Designing a minibinder against a protein tyrosine phosphatase

A methionine lies among the arginines of one helical stretch of our target, a protein tyrosine phosphatase. Its flexible, nonpolar side chain shares the site with proline, valine and leucine, on a surface that carries considerable positive charge. Facing it is a helical minibinder of 90 residues. All structures and changes in binding described here come from computation, not from measurement.

Target sequence: MNSAFRVLMVCTGNICRSPFAERLLHREFDYLAPGEFSVSSAGTHAVDGSPVQPEVLRLAAKRGIDMEGFTARSLEPSMIQEADLVLVMDRGHRRDVVMKAPKALRKTFTLREFARILPGVPPERSAAPAGRWHSLSALAPRYRNTPIGSAADDDVVDPVARSMKVYEQMDAQIISAIVSIVNWEARSG

Starting binder: MSKEKKEALKKLYEKAEVIMEEEILDILEEDLPNFDASKKKEAKKLTKEALKEFKKKAEKVIKKDPNFDIKDIMDIFIDLLIKLLAELAK

A model of the two together, with the target as the first chain:
Amino acid sequence: MNSAFRVLMVCTGNICRSPFAERLLHREFDYLAPGEFSVSSAGTHAVDGSPVQPEVLRLAAKRGIDMEGFTARSLEPSMIQEADLVLVMDRGHRRDVVMKAPKALRKTFTLREFARILPGVPPERSAAPAGRWHSLSALAPRYRNTPIGSAADDDVVDPVARSMKVYEQMDAQIISAIVSIVNWEARSG
Amino acid sequence: MSKEKKEALKKLYEKAEVIMEEEILDILEEDLPNFDASKKKEAKKLTKEALKEFKKKAEKVIKKDPNFDIKDIMDIFIDLLIKLLAELAK
Repeated sequence: MNSAFRVLMVCTGNICRSPFAERLLHREFDYLAPGEFSVSSAGTHAVDGSPVQPEVLRLAAKRGIDMEGFTARSLEPSMIQEADLVLVMDRGHRRDVVMKAPKALRKTFTLREFARILPGVPPERSAAPAGRWHSLSALAPRYRNTPIGSAADDDVVDPVARSMKVYEQMDAQIISAIVSIVNWEARSG
Repeated sequence: MSKEKKEALKKLYEKAEVIMEEEILDILEEDLPNFDASKKKEAKKLTKEALKEFKKKAEKVIKKDPNFDIKDIMDIFIDLLIKLLAELAK
């Protein structure tokens, strides 16, 4: 008997970056290993019930990502506690999560940091998907490192109130990270 | 330095001390089943050194710019905490 591995995505408003990352990863995990993962999201300064930004809906539609029924919610300590892995969109979100729940530090990464370290982490092929992700979550902190450029390279850009070009940059940054995550799980099979 | 900023800094230092002196060991004992007395002694030493380094770096930032952003002090702490936990996990 096992339970789903729980991933919590975090950004500021829960209307752009984390909803997109949540639904993209949910789709890929649901295809790759149905029933093994649960992906959710919240915002550090969200307005509960707020809709996803239209620009994000447009990007999601291009990728066939279902955003139906999504509404923003405020990050609560219980969400952090219940998550097996917390993926934040930038270092400011990491600060907010850690200051709110310091014991969550070892399971909290920026999305792009986590994606960058994964290729160096050997998969545990004998375990079921949820089990190997529990092992990965325990092991991943050992692989933290500084990005080649700067610490800002691990941030997903905040596109709110910016041009469509910035939304496209957000899209590219999130897609690249999700591909790395999905590839790690796919190689484990 | 404003009264509100002084209070925020005091609360941050108090929280950093609790995290470094109490919560780090709990985290390590839960996550590292081979966390023996030798590793616990090393962890206590390294956390004290990290806390001292945090306060030193924070004071340098505050001295350089009395209008400092408290978030910059928090980031110093988080960076040192991450480095500490990575070192202790080896």

The binder meets the target with helices 1 and 3. Each step makes one or more mutations in the template, the best design so far, and is judged against it. Residues numbered up to 90 in what follows are the binder's, and those with higher numbers are the target's.

Step 1. E23D shortens an acidic side chain in helix 1, where Glu23 only grazes the target's Pro102. If we introduce this mutation, we see tighter predicted binding. Asp23 rests against both Pro102 and Lys103. The shorter side chain probably fits this spot more closely while keeping a negative charge near the lysine. E23D joins the template.

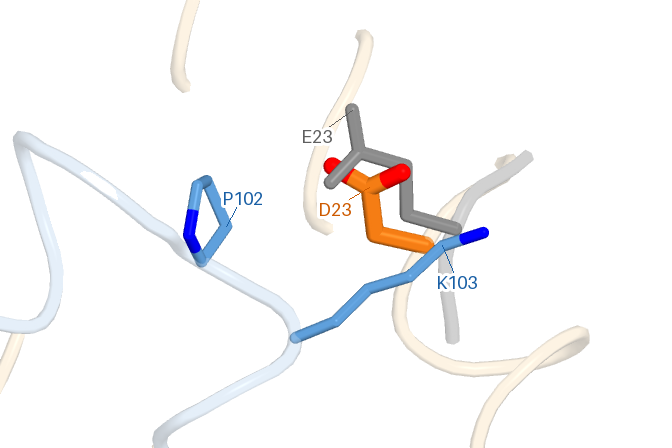
E23D beside the target's Pro102 and Lys103, with the old side chain in gray, the new one in orange and target residues in blue. The close-ups each come from a single predicted structure, whose polar contacts are dashed; the text follows the consensus of the predictions, so the two can differ.

Step 2. E42R reverses a charge in helix 2, where Glu42 has no lasting contact with the target. The computed effect on binding is neutral. Arg42 makes no lasting contact either, so the position is presumably too remote for its charge to matter. The template is unchanged.

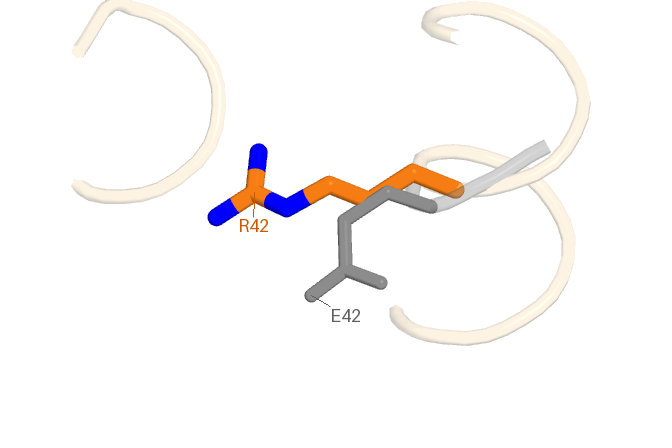
E42R, with no target residue near enough to be drawn.

Step 3. L32V places a smaller, branched side chain in a binder loop, where Leu32 does not reliably touch the target. With this mutation engineered in, the target is expected to find the binder an essentially unchanged partner. Val32 also stays clear, apparently leaving nothing to gain or lose. Leu32 remains.

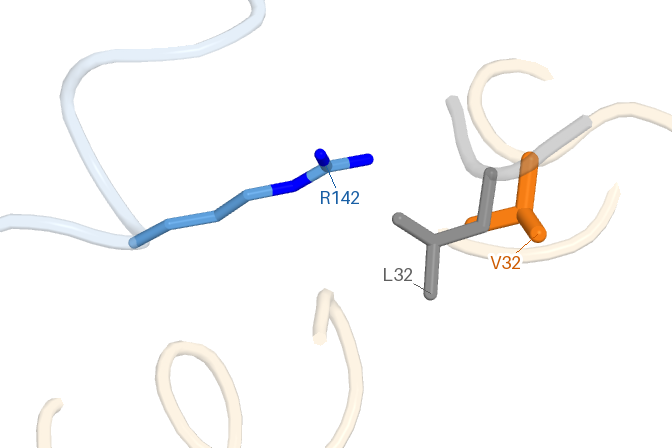
L32V and the target's Arg142.

Step 4. K15E reverses a charge in helix 1. Lys15 lies against the target's Met99 and donates a hydrogen bond to its backbone. Next to the template, the variant is predicted to bind far worse. Glu15 hardly reaches Met99, and the hydrogen bond is gone. A carboxylate cannot donate to a backbone carbonyl as a lysine amino group can, which probably accounts for much of the loss. We keep Lys15.

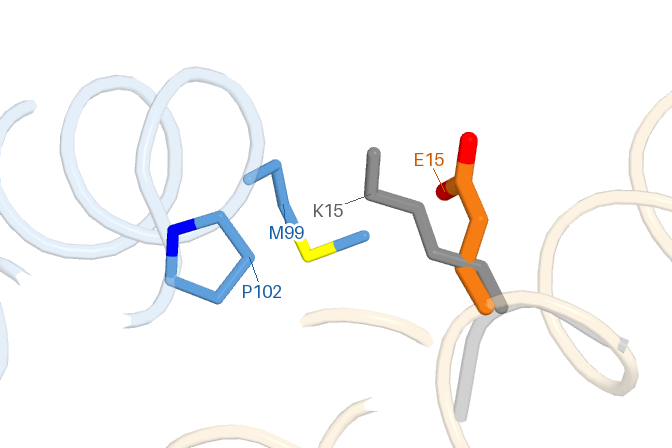
K15E near the target's Met99 and Pro102.

Step 5. D31E/L32F/F77P alters three positions. Asp31 leans on the target's Arg106 and forms a salt bridge with it, Leu32 has no stable contact, and Phe77 in helix 3 lies against Met99. The variant loses a great deal of predicted affinity. No reliable bound arrangement emerges, so we cannot describe new contacts. Proline is a natural suspect because it interrupts the backbone hydrogen bonds of a helix, but the three effects cannot be separated. None of the mutations is kept.

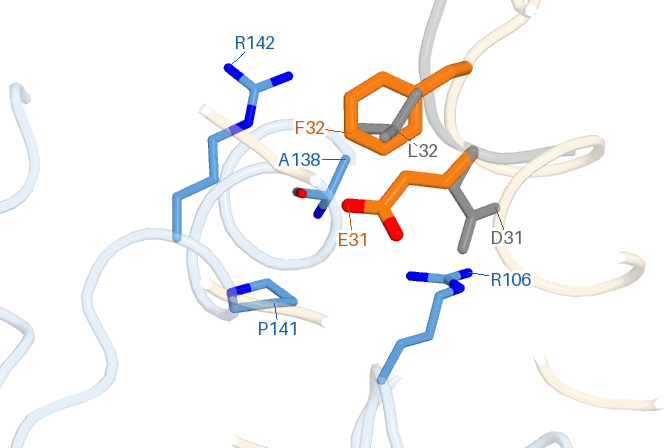
The D31E and L32F mutations, with the target's Arg106, Ala138, Pro141 and Arg142.

Step 6. L85H puts a polar ring into helix 3, where Leu85 touches the target's Leu105. When we try it, modelled binding rises sharply. His85 retains that contact and also reaches Arg106 and Pro141. Elsewhere, the binder's Glu30 gains a salt bridge to Arg106, Ile78 meets Met99, and Ile82 trades Leu105 for Arg144. A flat ring with polar nitrogens plausibly suits this border between nonpolar and charged surface better than leucine does. L85H is carried forward.

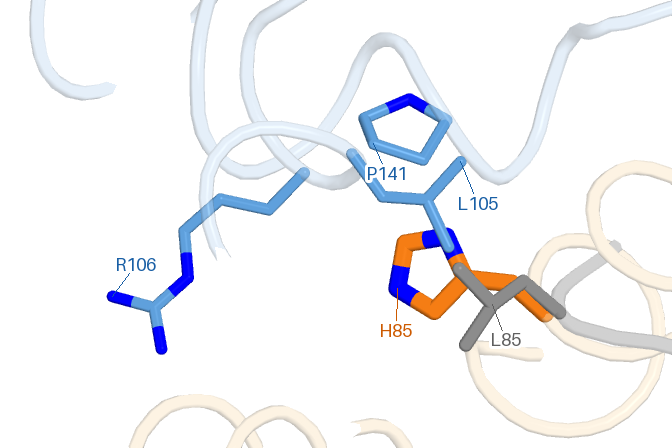
L85H with the target's Leu105, Arg106 and Pro141.

Step 7. A89N adds an amide at the end of helix 3, where the backbone of Ala89 hydrogen-bonds to the target's Arg142. If we introduce it, predicted binding stays steady. Asn89 makes the same bond, as we might expect of an interaction that does not use the binder's side chain. The template keeps Ala89.

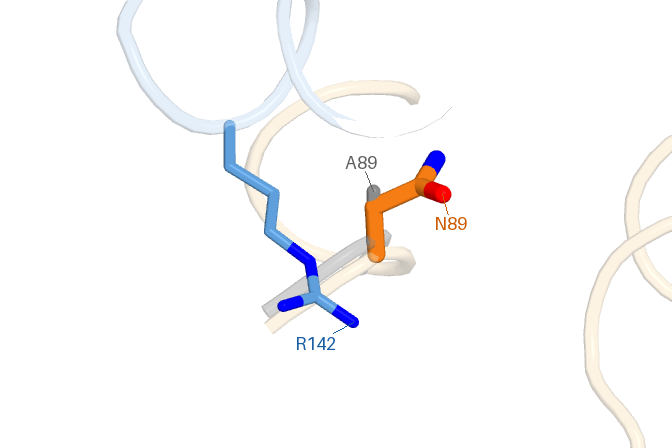
A89N beside the target's Arg142.

Step 8. L32N makes the loop position polar. In the present template, Leu32 just brushes the target's Arg142. The predicted effect on binding is neutral. Asn32 has no persistent contact, which suggests that the leucine's faint touch contributes little. The mutation is not adopted.

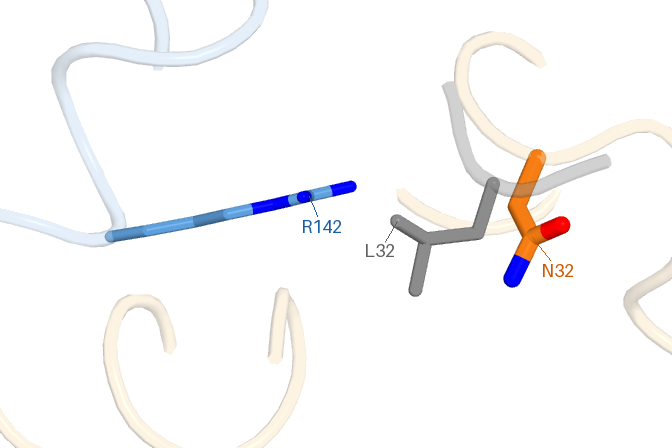
L32N and the target's Arg142.

Step 9. K15L substitutes a purely nonpolar side chain for the lysine that touches Met99 and bonds to its backbone. The target is predicted to find this variant a much looser partner. Leu15 still lies against Met99 but cannot make the hydrogen bond. The binder's Asp23 also loses Lys103 and Glu30 loses its salt bridge to Arg106, although Asp79 gains one to Arg94. Together with step 4, this suggests that the lysine's hydrogen bond helps seat helix 1 in a way that nonpolar contact alone does not. Lys15 stays.

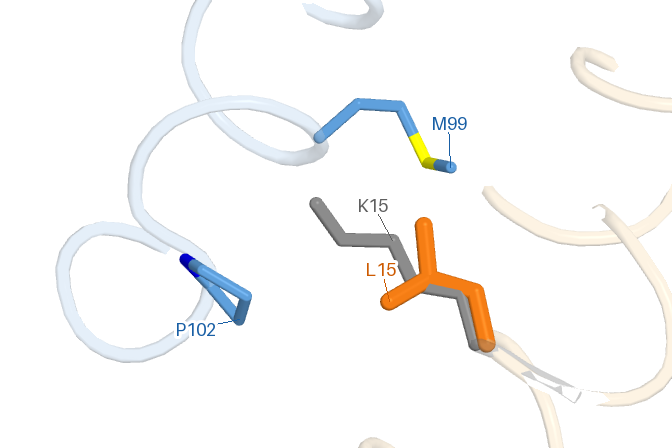
K15L near the target's Met99 and Pro102.

Step 10. M74F introduces an aromatic ring in helix 3, where Met74 rests on the target's Arg95. Compared with the template, the variant binds worse in the prediction. Phe74 touches Met99 as well as Arg95, so the contacts do not explain the decline. Perhaps the rigid ring adapts less well than a flexible methionine. We retain Met74.

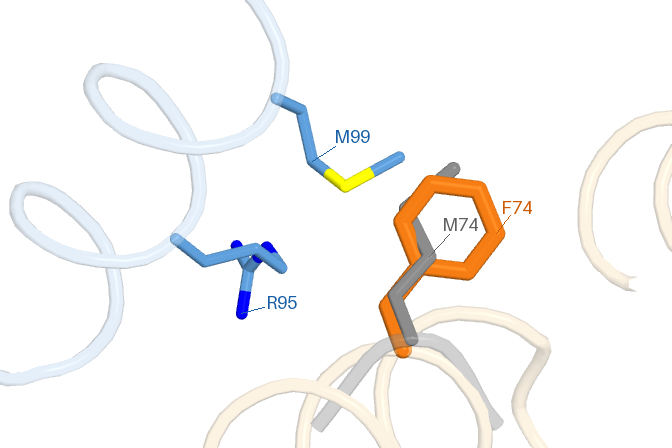
M74F with the target's Arg95 and Met99.

Step 11. L81Q places a polar amide in helix 3, where Leu81 meets the target's Leu105. The variant loses much of its computed affinity. Gln81 still touches Leu105, but the binder shifts on the target. Its Ile27 reaches Pro141, Glu30 reaches Ala138 and Asp31 pairs with Arg142, while Lys15 lets go of Met99 and Ile19 leaves Pro102. The contact between the two leucines probably helps hold the binder in register, and an amide is a poor substitute in nonpolar surroundings. The template stands.

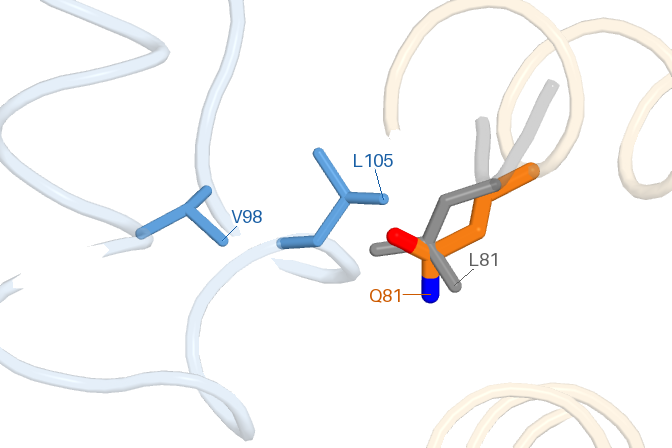
L81Q with the target's Val98 and Leu105.

Step 12. D75S/I78V/K90R changes helix 3 and the final residue. Asp75 forms a salt bridge with the target's Arg95, Ile78 contacts Arg95, Val98 and Met99, and Lys90 only skims Arg142. When we try the combination, modelled binding rises. Ser75 hydrogen-bonds to Arg95, Val78 keeps the isoleucine's partners, and Arg90 lies along Arg142 and bonds to its backbone. The binder's Asp79 also gains a salt bridge to Arg94, and Ala86 meets Arg144. Smaller side chains may let the helix settle while the arginine secures its end, but no single mutation can be credited. All three enter the template.

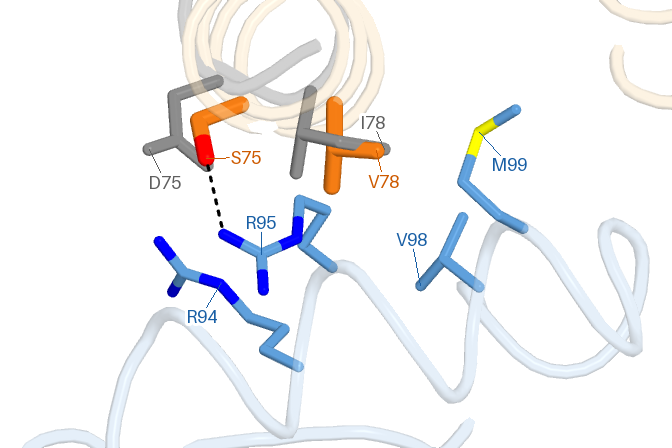
The I78V and D75S mutations, with the target's Arg94, Arg95, Val98 and Met99.

Step 13. D23W/E30D/A86K involves both contact helices. Asp23 touches the target's Pro102 and Lys103, Glu30 pairs with Arg106, and Ala86 sits against Arg144. If we introduce these mutations, we see far looser predicted binding. Trp23 keeps only Lys103, Asp30 has no dependable contact, and Lys86 hydrogen-bonds to the backbone of Arg144. The target's Leu105 loses Ile27 and regains Ile82. Aspartate may be too short to reach Arg106, and the other mutations add bulk and shift the charge toward positive against a basic surface. Their separate shares are unknown, and all are discarded.

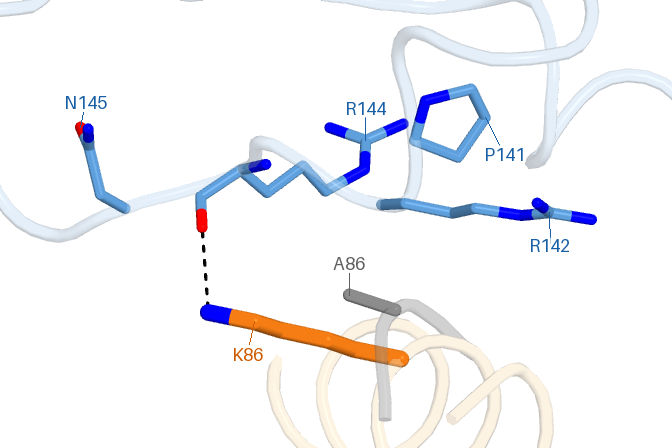
A86K with the target's Pro141, Arg142, Arg144 and Asn145.

Step 14. I27W/L81Y/A89N enlarges three side chains. Ile27 contacts the target's Lys103, Leu105 and Arg106, Leu81 contacts Leu105, and Ala89 bonds through its backbone to Arg142. The computed effect is strongly unfavorable for binding. The binder moves, placing Trp27 against Arg106, Pro141 and Arg142. Tyr81 stays on Leu105, and Asn89 touches Arg142 and bonds to the backbones of Pro141, Arg142 and Arg144. Despite these and other new contacts, Lys15 abandons Met99 for Pro102, and Asp23 loses Pro102. Since A89N alone is neutral in step 7, crowding by one or both aromatic rings is the likelier cause. The template is unchanged.

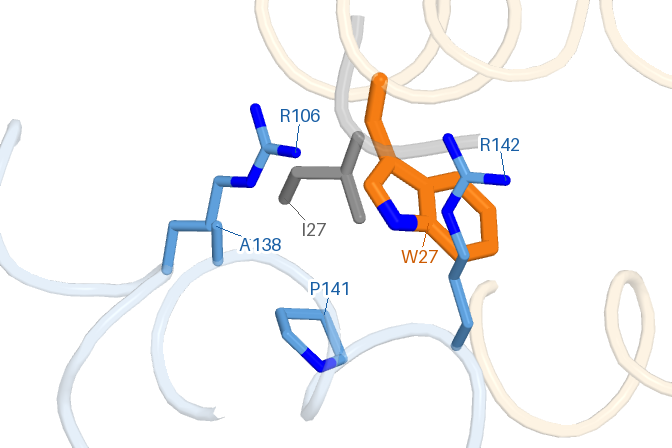
I27W with the target's Arg106, Ala138, Pro141 and Arg142, the old binder overlaid on the new pose.

Step 15. K15E/I82L/A89L combines the charge reversal of step 4 with two new leucines. Lys15 holds the target's Met99, Ile82 touches Arg94 and Arg144, and Ala89 has its backbone bond to Arg142. The target is predicted to find this binder about as good a partner as the template. Glu15 again makes only glancing contact with Met99. Leu82 adds Leu105 to its position's partners, and Leu89 lies against Pro141 and Arg142 without the backbone bond, while Ala86 and Arg90 lose their packing against Arg144 and Arg142, respectively. The leucines may offset the cost of K15E, or the mutations adopted since step 4 may have lessened it. With no net gain, the template remains.

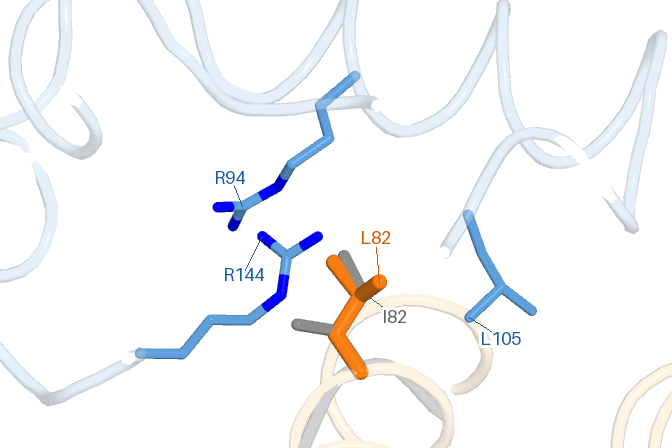
I82L with the target's Arg94, Leu105 and Arg144.

Step 16. H85L restores the starting residue where His85 touches the target's Leu105, Arg106 and Pro141. Next to the template, the variant is expected to bind far worse. Leu85 reaches only Leu105. Ile82 regains that leucine but Ile27 loses it, the Glu30 salt bridge to Arg106 disappears, and Ala86 leaves Arg144. This mirrors step 6 and supports the inference that histidine helps arrange the surrounding contacts. His85 is retained.

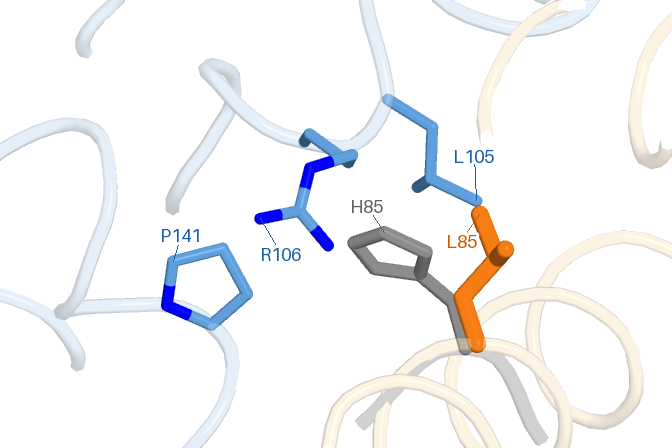
H85L with the target's Leu105, Arg106 and Pro141.

The best design is the template from step 12, which carries E23D/D75S/I78V/L85H/K90R. It is predicted to bind far better than the starting binder, and its interface is modelled with confidence.

Final binder: MSKEKKEALKKLYEKAEVIMEEDILDILEEDLPNFDASKKKEAKKLTKEALKEFKKKAEKVIKKDPNFDIKDIMSIFVDLLIKLHAELAR

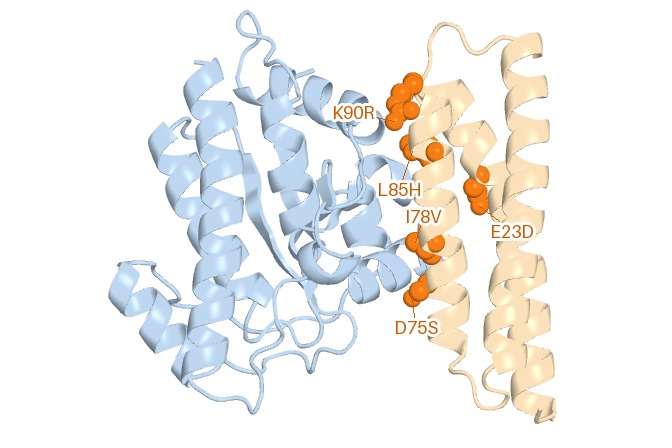
The final complex, with the target in pale blue, the binder in pale orange and side chains that differ from the start as orange spheres.

The predictions favor a binder that covers the target's nonpolar patch with modestly sized side chains and meets its basic residues with acidic or polar ones. The clearest preferences are histidine at binder position 85, spanning Leu105, Arg106 and Pro141, leucine at 81 against Leu105, and lysine at 15, bonded to the backbone of Met99. Aspartate is favored over glutamate at 23, beside Pro102 and Lys103, and methionine over phenylalanine at 74, on Arg95.

Other features of the best design are not tested singly. The binder's Ile19, Ile27, Phe77, Val78 and Ile82 supply nonpolar contact, while Asp26 pairs with Lys103, Glu30 and Asp31 with Arg106, and Asp79 with Arg94. Ser75 and Arg90, favored as a group with Val78, add hydrogen bonds to Arg95 and Arg142. Positions 32, 42 and 89 tolerate the single mutations tried.

The predictions argue against a polar amide at 81, leucine at 85, and removing Lys15 without compensating changes. Less certainly, because the evidence comes from combinations, they discourage large aromatic rings at 23, 27 and 81, a shorter acid at 30, and proline within helix 3. Above all, they disfavor new contacts that come at the price of pulling helix 1 away from the target's Met99 and Pro102.